# Side-chain recognition between a minibinder and an N-acetyltransferase domain

Target, an N-acetyltransferase domain-containing protein from Pseudomonadota: MIDIRPARFDDYPRIISYDVFLGDRRLDIQRGELYVCDTENSSAVGYMKITRNQFLDWPLLAALCVDTKFRRRGFGTALLNHAQGLETAIRMYLSTETGNKAMLRLLEKAGAQRIGYLDKLNLNDERELFFRLK

Starting minibinder, 82 residues: GTLIYREGGRRVVAVDTTMPDVKETATKIGEQMGKNPEVEVIFKENSVIFSVESNPEDEEYLIIVLIYLPKLYERLRRKYGQ

Backbone model:
């Protein structure tokens, strides 16, 4: 059973053991922007960050990260589905690089719509793809 | 920073480009977004200004700008140790 809940400050040491994103997860927790997923035997094995009311009133899925030890077990999908159920707004957005195959597979499975791209901005000239989740 | 406002029935995103790395990136974004007829882009010395008609479908173009800029700022912080 995968359980998704708001993050607490005592989740922080677990999150930073696998985190790959810049920024301060403690601040994200304080702001109520961070959600974690638990298993029966392990806490906070993945997280997502949702920012609201800062981007033309549309929520943004700003980060999604799963501990490599727990990948390919449905946690990314569970986080994405939970995010869509939390928001009453009719649209939610995110972007990712073309090289992030794991995220692209999650988005395809979720039926996300590609809304655009930007070239020549990322390192190694990878294309950034932009999606609407709902 | 970045300013978001309404003016004359349009939604506007104005990007401060006083930092050279930001100016380079915002200019490239502006050149690409300006290919869309719904998007007006104005290039100034210290800003790049994006605007569309104020409606959900056209405003979606501005979301692309607003999603990408925070990612750029995080990379710049890492690069310069800020």
């Amino acid at each position: 059973m995968i359980d998704i809940r708001p993050a607490r400050f005592d989740d922080y040491p677990r999150i930073i053991s696998y985190d790959v994103f810049l920024g301060d997860r403690r601040l994200d927790i304080q702001r109520g922007e961070l959600y974690v997923c638990d298993t029966e035997n392990s806490s906070a094995v993945g997280y997502m960050k949702i920012t609201r009311n800062q981007f033309l009133d549309w929520p943004l899925l700003a980060a999604l990260c799963v501990d490599t030890k727990f990948r390919r077990r449905g946690f990314g999908t569970a986080l994405l589905n939970h995010a869509q159920g939390l928001e009453t707004a009719i649209r939610m957005y995110l972007s990712t690089e073309t090289g992030n195959k794991a995220m692209l597979r999650l988005l395809e499975k979720a039926g996300a719509q590609r809304i655009g791209y930007l070239d020549k901005l990322n390192l190694n000239d990878e294309r950034e793809l932009f999606f609407r989740l709902k | 920073g970045t300013l978001i406002y309404r003016e004359g029935g349009r939604r506007v995103v104005a990007v401060d480009t006083t930092m050279p790395d930001v100016k380079e990136t915002a200019t490239k974004i502006g050149e690409q977004m300006g290919k869309n007829p719904e998007v007006e882009v104005i290039f100034k010395e210290n800003s790049v200004i994006f605007s569309v008609e104020s409606n959900p479908e056209d405003e979606e173009y501005l979301i692309i700008v607003l999603i990408y800029l925070p990612k750029l700022y995080e990379r710049l912080r890492r690069k310069y140790g800020q």

The site comprised target strands bearing Leu60, Tyr93, Leu118 and Phe130, flanked by loops bearing Phe55, Leu56, Arg91 and Leu121. The binder's second helix supplied most contacts, assisted by its first. All structures and changes in binding described here were predicted, not measured.

Each round edited the best binder so far, called the baseline. Residues belong to the binder unless assigned to the target.

## Round 1: p.Glu74Leu

Glu74, in the second helix, lay against target Leu22. The edit was inferior by the score. Leucine held no steady contact, the pose shifted, and Arg78 also left target Leu22. A hydrophobic neighbor was evidently not enough to make leucine suitable.

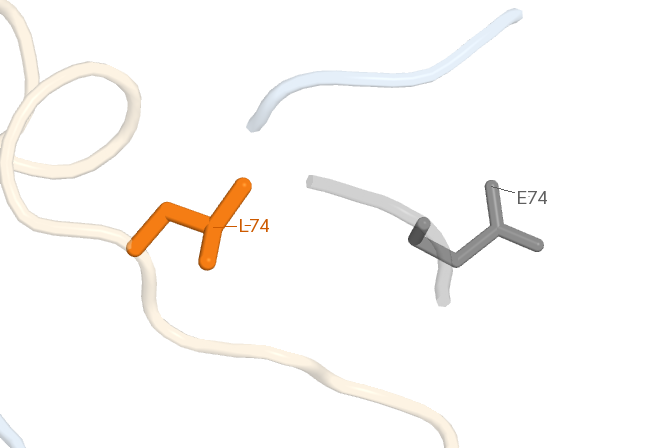
The p.Glu74Leu edit, with the old binder overlaid on the new pose, in the close-up colors of gray for old side chains, orange for new and blue for target residues (none close enough here). Each close-up shows one of several predicted models, with close polar atoms joined by dashes; only those that persist from model to model count as bonds in the text.

## Round 2: p.Glu60Arg/p.Ile63Thr/p.Arg75Phe

Along the second helix, Glu60 formed salt bridges with target Arg91 and Arg132, Ile63 packed against target Phe55, Leu56, Trp58 and Tyr93, and Arg75 hydrogen-bonded to the target's Leu121 backbone.

By the score, the variant was far inferior, and it had no reliable pose. Charge repulsion at 60 and lost hydrophobic surface at 63 were plausible causes, but neither was isolated.

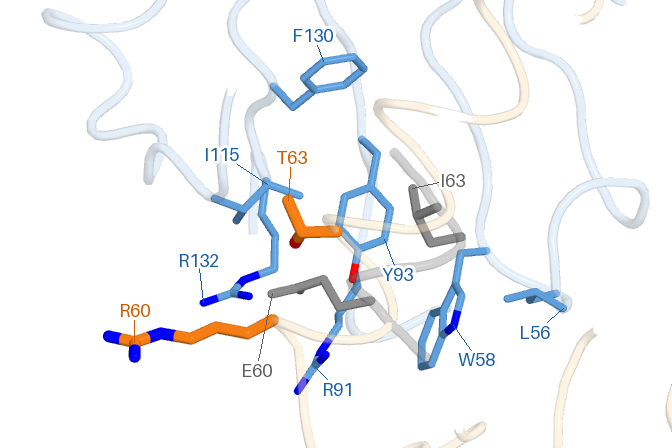
The p.Glu60Arg/p.Ile63Thr edits, overlaid on the earlier pose near target Leu56, Arg91, Tyr93 and Arg132.

## Round 3: p.Arg11Phe/p.Pro56Ile/p.Glu57Thr

Arg11, on the second strand, touched target Leu56. Early in the second helix, Pro56 met target Trp58 and made a backbone hydrogen bond to target Arg91, which Glu57 grazed.

The combination proved far inferior by the score and could not be placed with confidence. Replacing two residues with β-branched ones may have unsettled the helix's start.

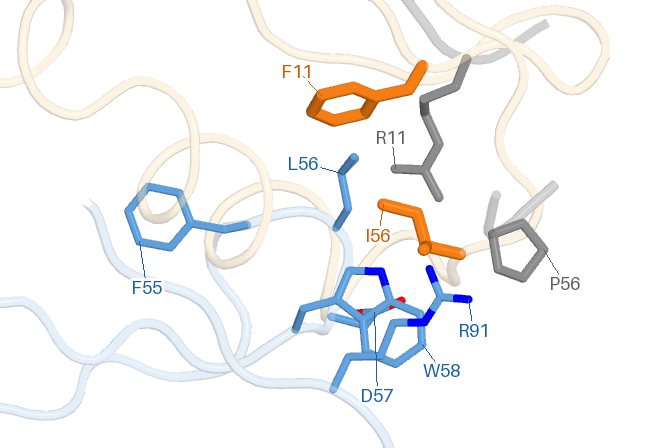
The p.Pro56Ile/p.Arg11Phe edits, overlaid on the earlier pose beside target Leu56, Trp58 and Arg91.

## Round 4: p.Glu60Gln

Besides its salt bridges, Glu60 hydrogen-bonded to target Tyr93 and touched target Ile115. The edit was superior by the score and became the baseline.

Gln60 hydrogen-bonded to target Arg91 and Tyr93, while Glu57 gained a salt bridge to that arginine. A neutral amide may have been cheaper to bury than a carboxylate, with Glu57 taking over the charge pairing.

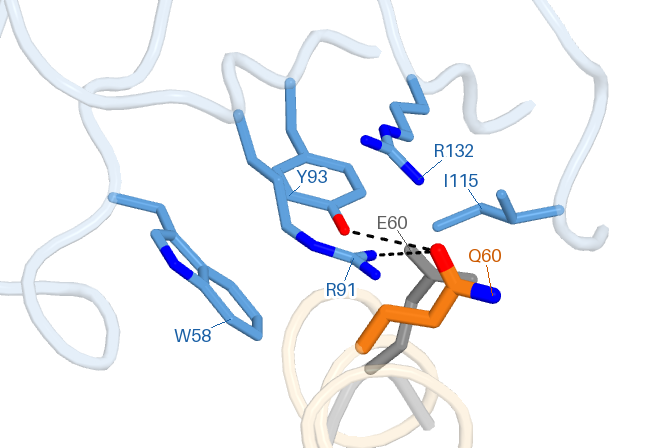
The p.Glu60Gln edit among target Arg91, Tyr93, Ile115 and Arg132.

## Round 5: p.Glu57Asp/p.Gln60Glu/p.Lys71Arg

Glu57 paired with target Arg91 and Arg132, Gln60 bonded to target Arg91 and Tyr93, and Lys71, farther along the helix, paired with target Glu128. The score ranked this variant inferior.

Asp57 reached only target Arg91, Glu60 regained its salt bridges, and Arg71 added a hydrogen bond to target Ser95. Undoing round 4 probably contributed, although the edits were not separated.

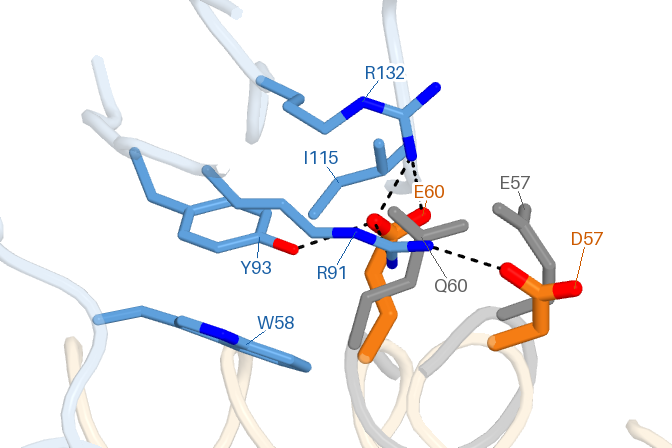
The p.Gln60Glu/p.Glu57Asp edits near target Arg91, Tyr93 and Arg132.

## Round 6: p.Leu76Glu

Leu76, late in the second helix, had no lasting target contact. Its replacement was far inferior by the score. Glutamate made none either, and Glu74 lost a hydrogen bond to the target's Gly23 backbone. That seemed too little to explain the result; leucine may have supported the binder's own fold.

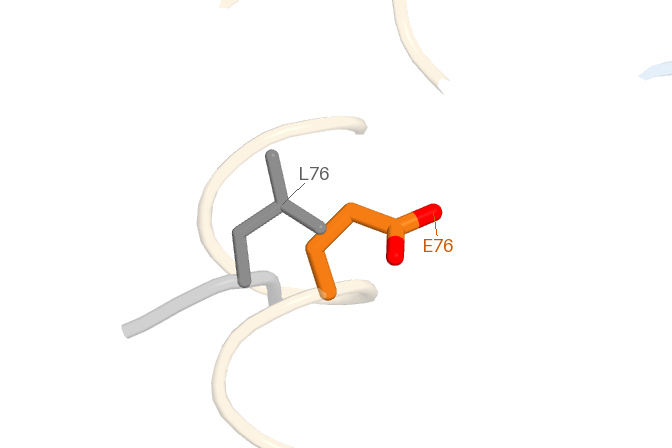
The p.Leu76Glu edit, with no target residue close enough to draw.

## Round 7: p.Lys28Leu

From the first helix, Lys28 rested on target Leu121. Leucine here gave a design far inferior by the score. It touched the same residue, so the contacts left the loss unexplained.

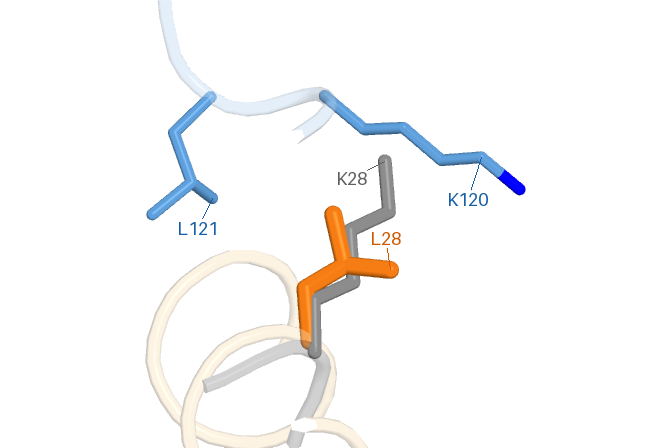
The p.Lys28Leu edit beside target Lys120 and Leu121.

## Round 8: p.Glu57Lys

Glu57 formed salt bridges with target Arg91 and Arg132. The charge reversal was inferior by the score. Lys57 only brushed target Arg91, presumably because a positive side chain could not pair with either arginine.

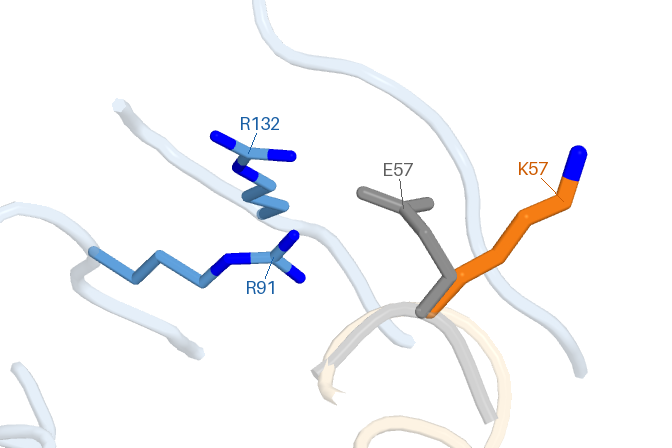
The p.Glu57Lys edit facing target Arg91 and Arg132.

## Round 9: p.Glu57Asp/p.Gln60Glu/p.Gly81Pro

Glu57 and Gln60 both engaged target Arg91, whereas Gly81, in the terminal loop, had no steady partner. Together the edits were far inferior by the score.

Asp57 and Pro81 made no stable contact, Glu60 paired only with target Arg132, and packing against target Trp58 disappeared. The acidic pair shared with round 5 was again suspect, though proline may have added backbone strain.

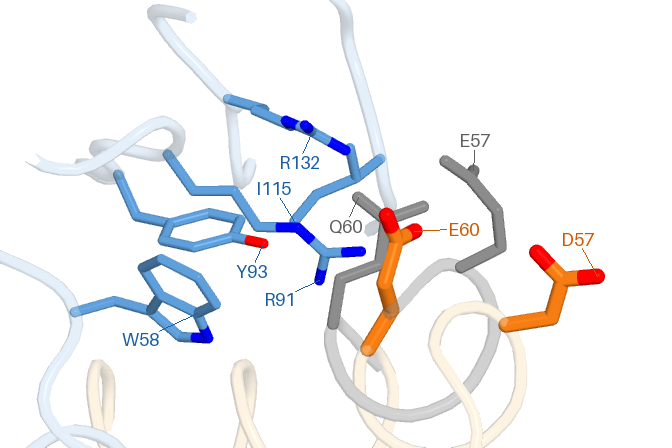
The p.Gln60Glu/p.Glu57Asp edits, with target Trp58, Arg91 and Arg132.

## Round 10: p.Arg11Lys

Arg11 leaned on target Leu56. By the score, lysine was far inferior. It lost that contact and scarcely reached target Asp57, suggesting that arginine's length or flat guanidinium group mattered beyond its charge.

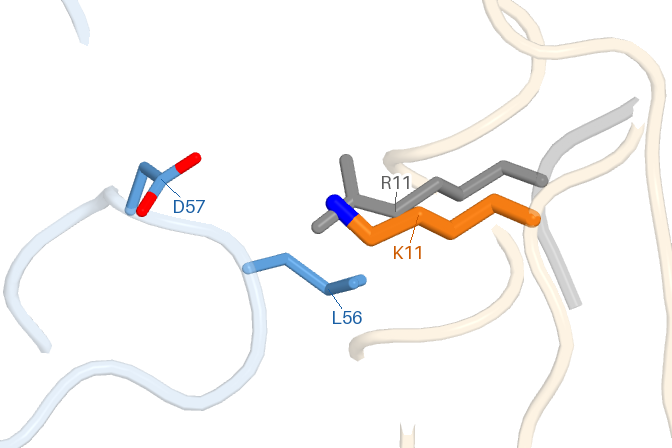
The p.Arg11Lys edit near target Leu56 and Asp57.

## Round 11: p.Glu59Phe

Glu59, on the second helix, also packed against target Leu56. The result was far inferior by the score, with no dependable pose. The ring may have crowded the target loop, but no contacts could confirm this.

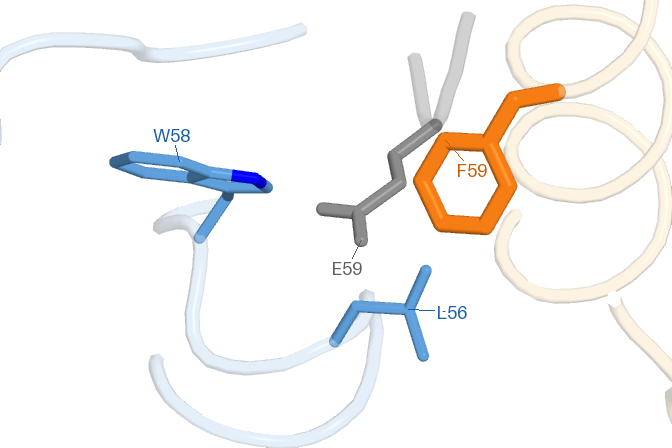
The p.Glu59Phe edit beside target Leu56 and Trp58.

## Round 12: p.Pro70Tyr/p.Lys71Arg/p.Arg77Phe

In the second helix, Pro70 and Arg77 lacked steady target contacts, while Lys71 paired with target Glu128. This combination was superior by the score, and all its edits entered the baseline.

Tyr70 packed against target Phe55, Leu60 and Ala62 and hydrogen-bonded to target Lys49 and Thr51. Arg71 kept the salt bridge and added hydrogen bonds to target Ser95 and the target's Ala62 backbone. Phe77 stayed out of contact. Filling unused surface and removing a mid-helix proline could both have helped, but this round could not apportion credit.

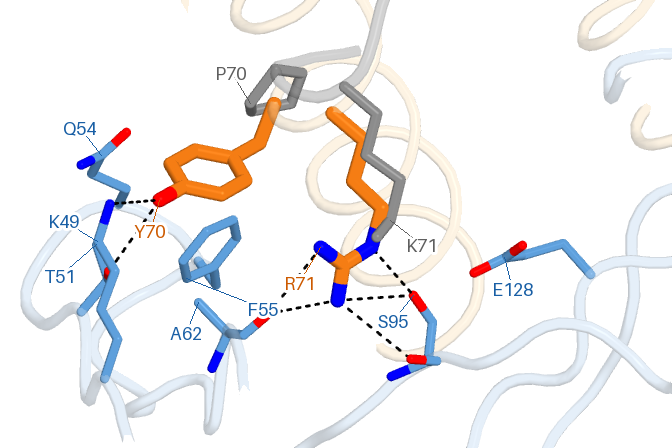
The p.Pro70Tyr/p.Lys71Arg edits among target Lys49, Thr51, Phe55, Ser95 and Glu128.

## Round 13: p.Arg78Ser

Arg78, near the second helix's end, lay against target Leu22. Serine was comparable by the score and was not retained. It merely skimmed target Leu22 and Gly23, so this peripheral packing probably contributed little.

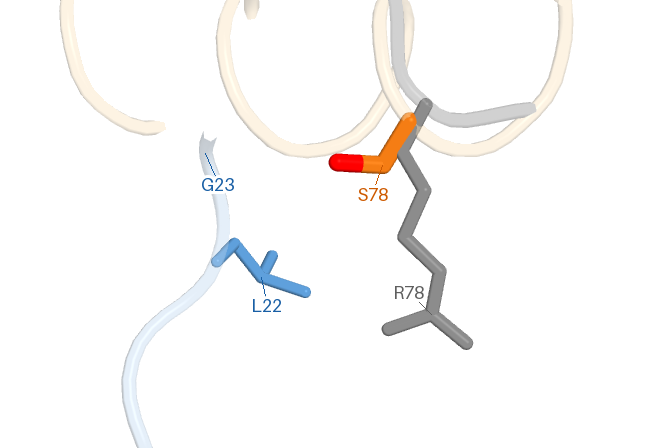
The p.Arg78Ser edit near target Leu22 and Gly23.

## Round 14: p.Gln32His

Gln32, in the first helix, packed against target Leu118 and Asp119 and hydrogen-bonded to the latter's backbone. The score placed histidine as inferior.

His32 bonded to the target's Tyr117 backbone instead, and Tyr68 lost its hydrogen bonds to target Leu121 and Asn122. The rigid ring may have disturbed the fit along this loop.

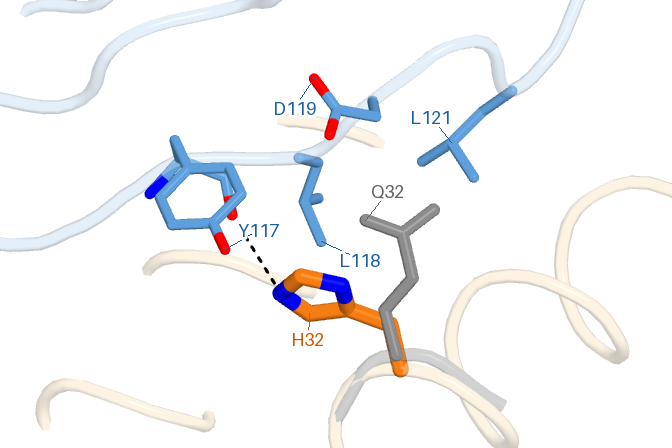
The p.Gln32His edit alongside target Tyr117, Leu118 and Asp119.

## Round 15: p.Ile64Trp

Midway along the second helix, Ile64 sat against target Ile115, Leu118 and Phe130. Tryptophan was inferior by the score. It exchanged target Leu118 for Gly116, while Glu57 and Gln60 lost their bonds to the target arginines. Its bulk probably displaced the helix's start.

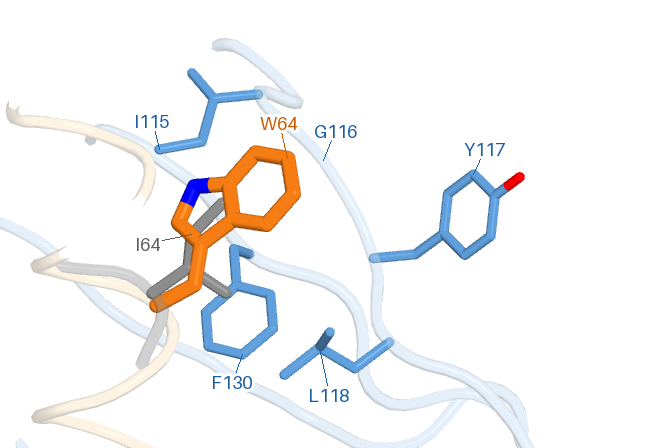
The p.Ile64Trp edit against target Ile115, Gly116, Leu118 and Phe130.

## Round 16: p.Tyr70Ile

Tyr70 combined ring packing with hydrogen bonds to target Lys49 and Thr51. The substitution was far inferior by the score. Ile70 made only glancing contact with target Gln54 and Leu60, and Glu57 lost its salt bridge. Tyrosine's reach and hydroxyl thus appeared to matter beyond simply replacing proline.

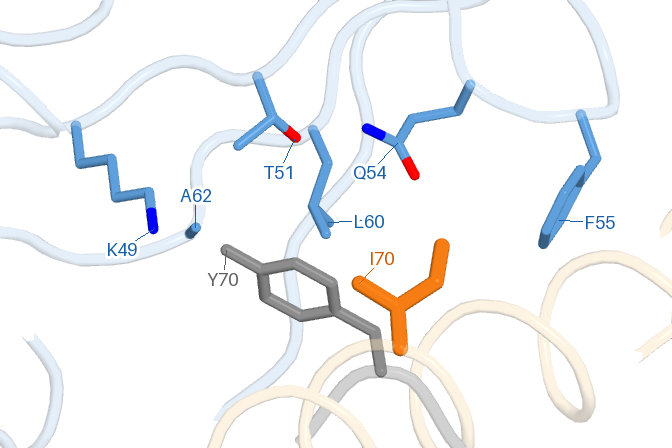
The p.Tyr70Ile edit near target Lys49, Thr51, Gln54 and Leu60.

## Round 17: p.Arg71Lys

Arg71 engaged target Ala62, Ser95 and Glu128. The score was essentially unchanged, and the baseline kept arginine. Lysine lost the bond to target Ala62 but preserved the others, suggesting that either cation served and that arginine explained little of round 12's gain.

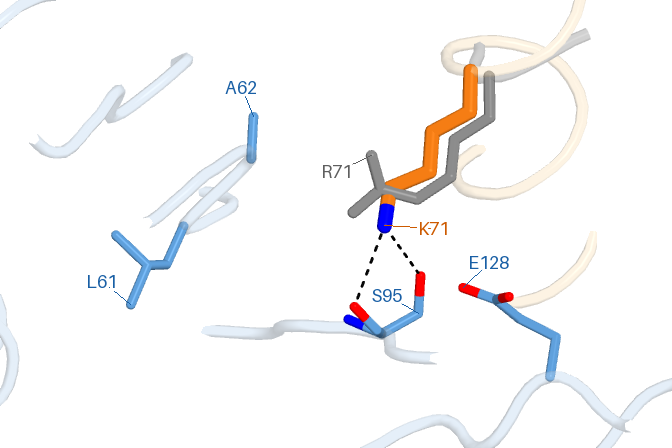
The p.Arg71Lys edit among target Ala62, Ser95 and Glu128.

## Round 18: p.Ile4Val/p.Leu66Phe/p.Ile67Lys

Ile4, on the first strand, touched target Leu56. In the second helix, Leu66 met target Phe55 and Leu56, and Ile67 met target Phe55, Leu60, Tyr93 and Phe130.

The variant was far inferior by the score, and its pose was uncertain. Burying lysine among hydrophobic residues was a likely cause, though it was not tested alone.

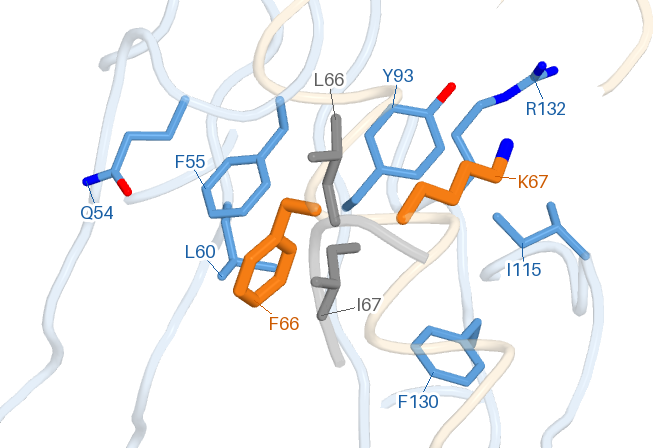
The p.Ile67Lys/p.Leu66Phe edits, overlaid on the earlier pose near target Phe55, Leu60, Tyr93 and Phe130.

## The final design and the target's preferences

The best design came from round 12 and carried p.Glu60Gln/p.Pro70Tyr/p.Lys71Arg/p.Arg77Phe. It was far superior to the start by the score, with a confidently predicted interface.

Final sequence: GTLIYREGGRRVVAVDTTMPDVKETATKIGEQMGKNPEVEVIFKENSVIFSVESNPEDEQYLIIVLIYLYRLYERLFRKYGQ

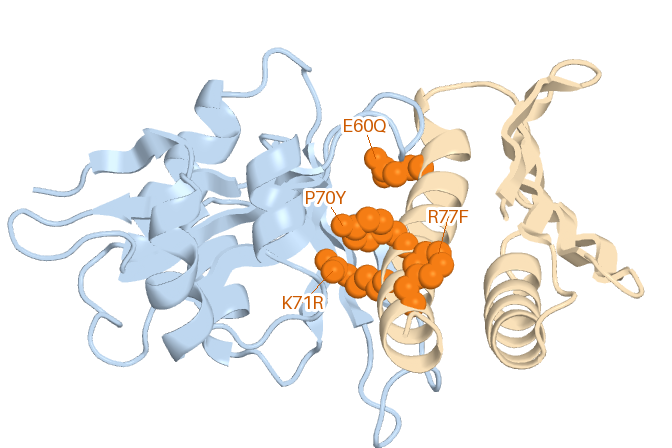
The final complex, with the target pale blue, the binder pale orange and side chains differing from the start as orange spheres.

The predictions favored a helix laying aliphatic residues at 63, 64, 66 and 67 across target Phe55, Leu56, Tyr93 and Phe130, although only position 64 was tested alone. Beside them, Tyr70 supplied both a ring and a hydroxyl. Tyr68, never edited, joined Lys28 and Gln32 along the target's Leu118 to Asn122 stretch.

Around this core, the predictions preferred glutamate at 57 and neutral glutamine at 60 facing the target arginines, and accepted either lysine or arginine at 71 facing target Glu128. Position 78 tolerated serine, and Phe77's contribution remained unknown.

They disfavored large rings at 59 and 64, histidine at 32, a positive charge at 57, and leucine at 28 or 74. They also favored keeping Arg11 and Leu76, although neither made a steady target contact in the final model.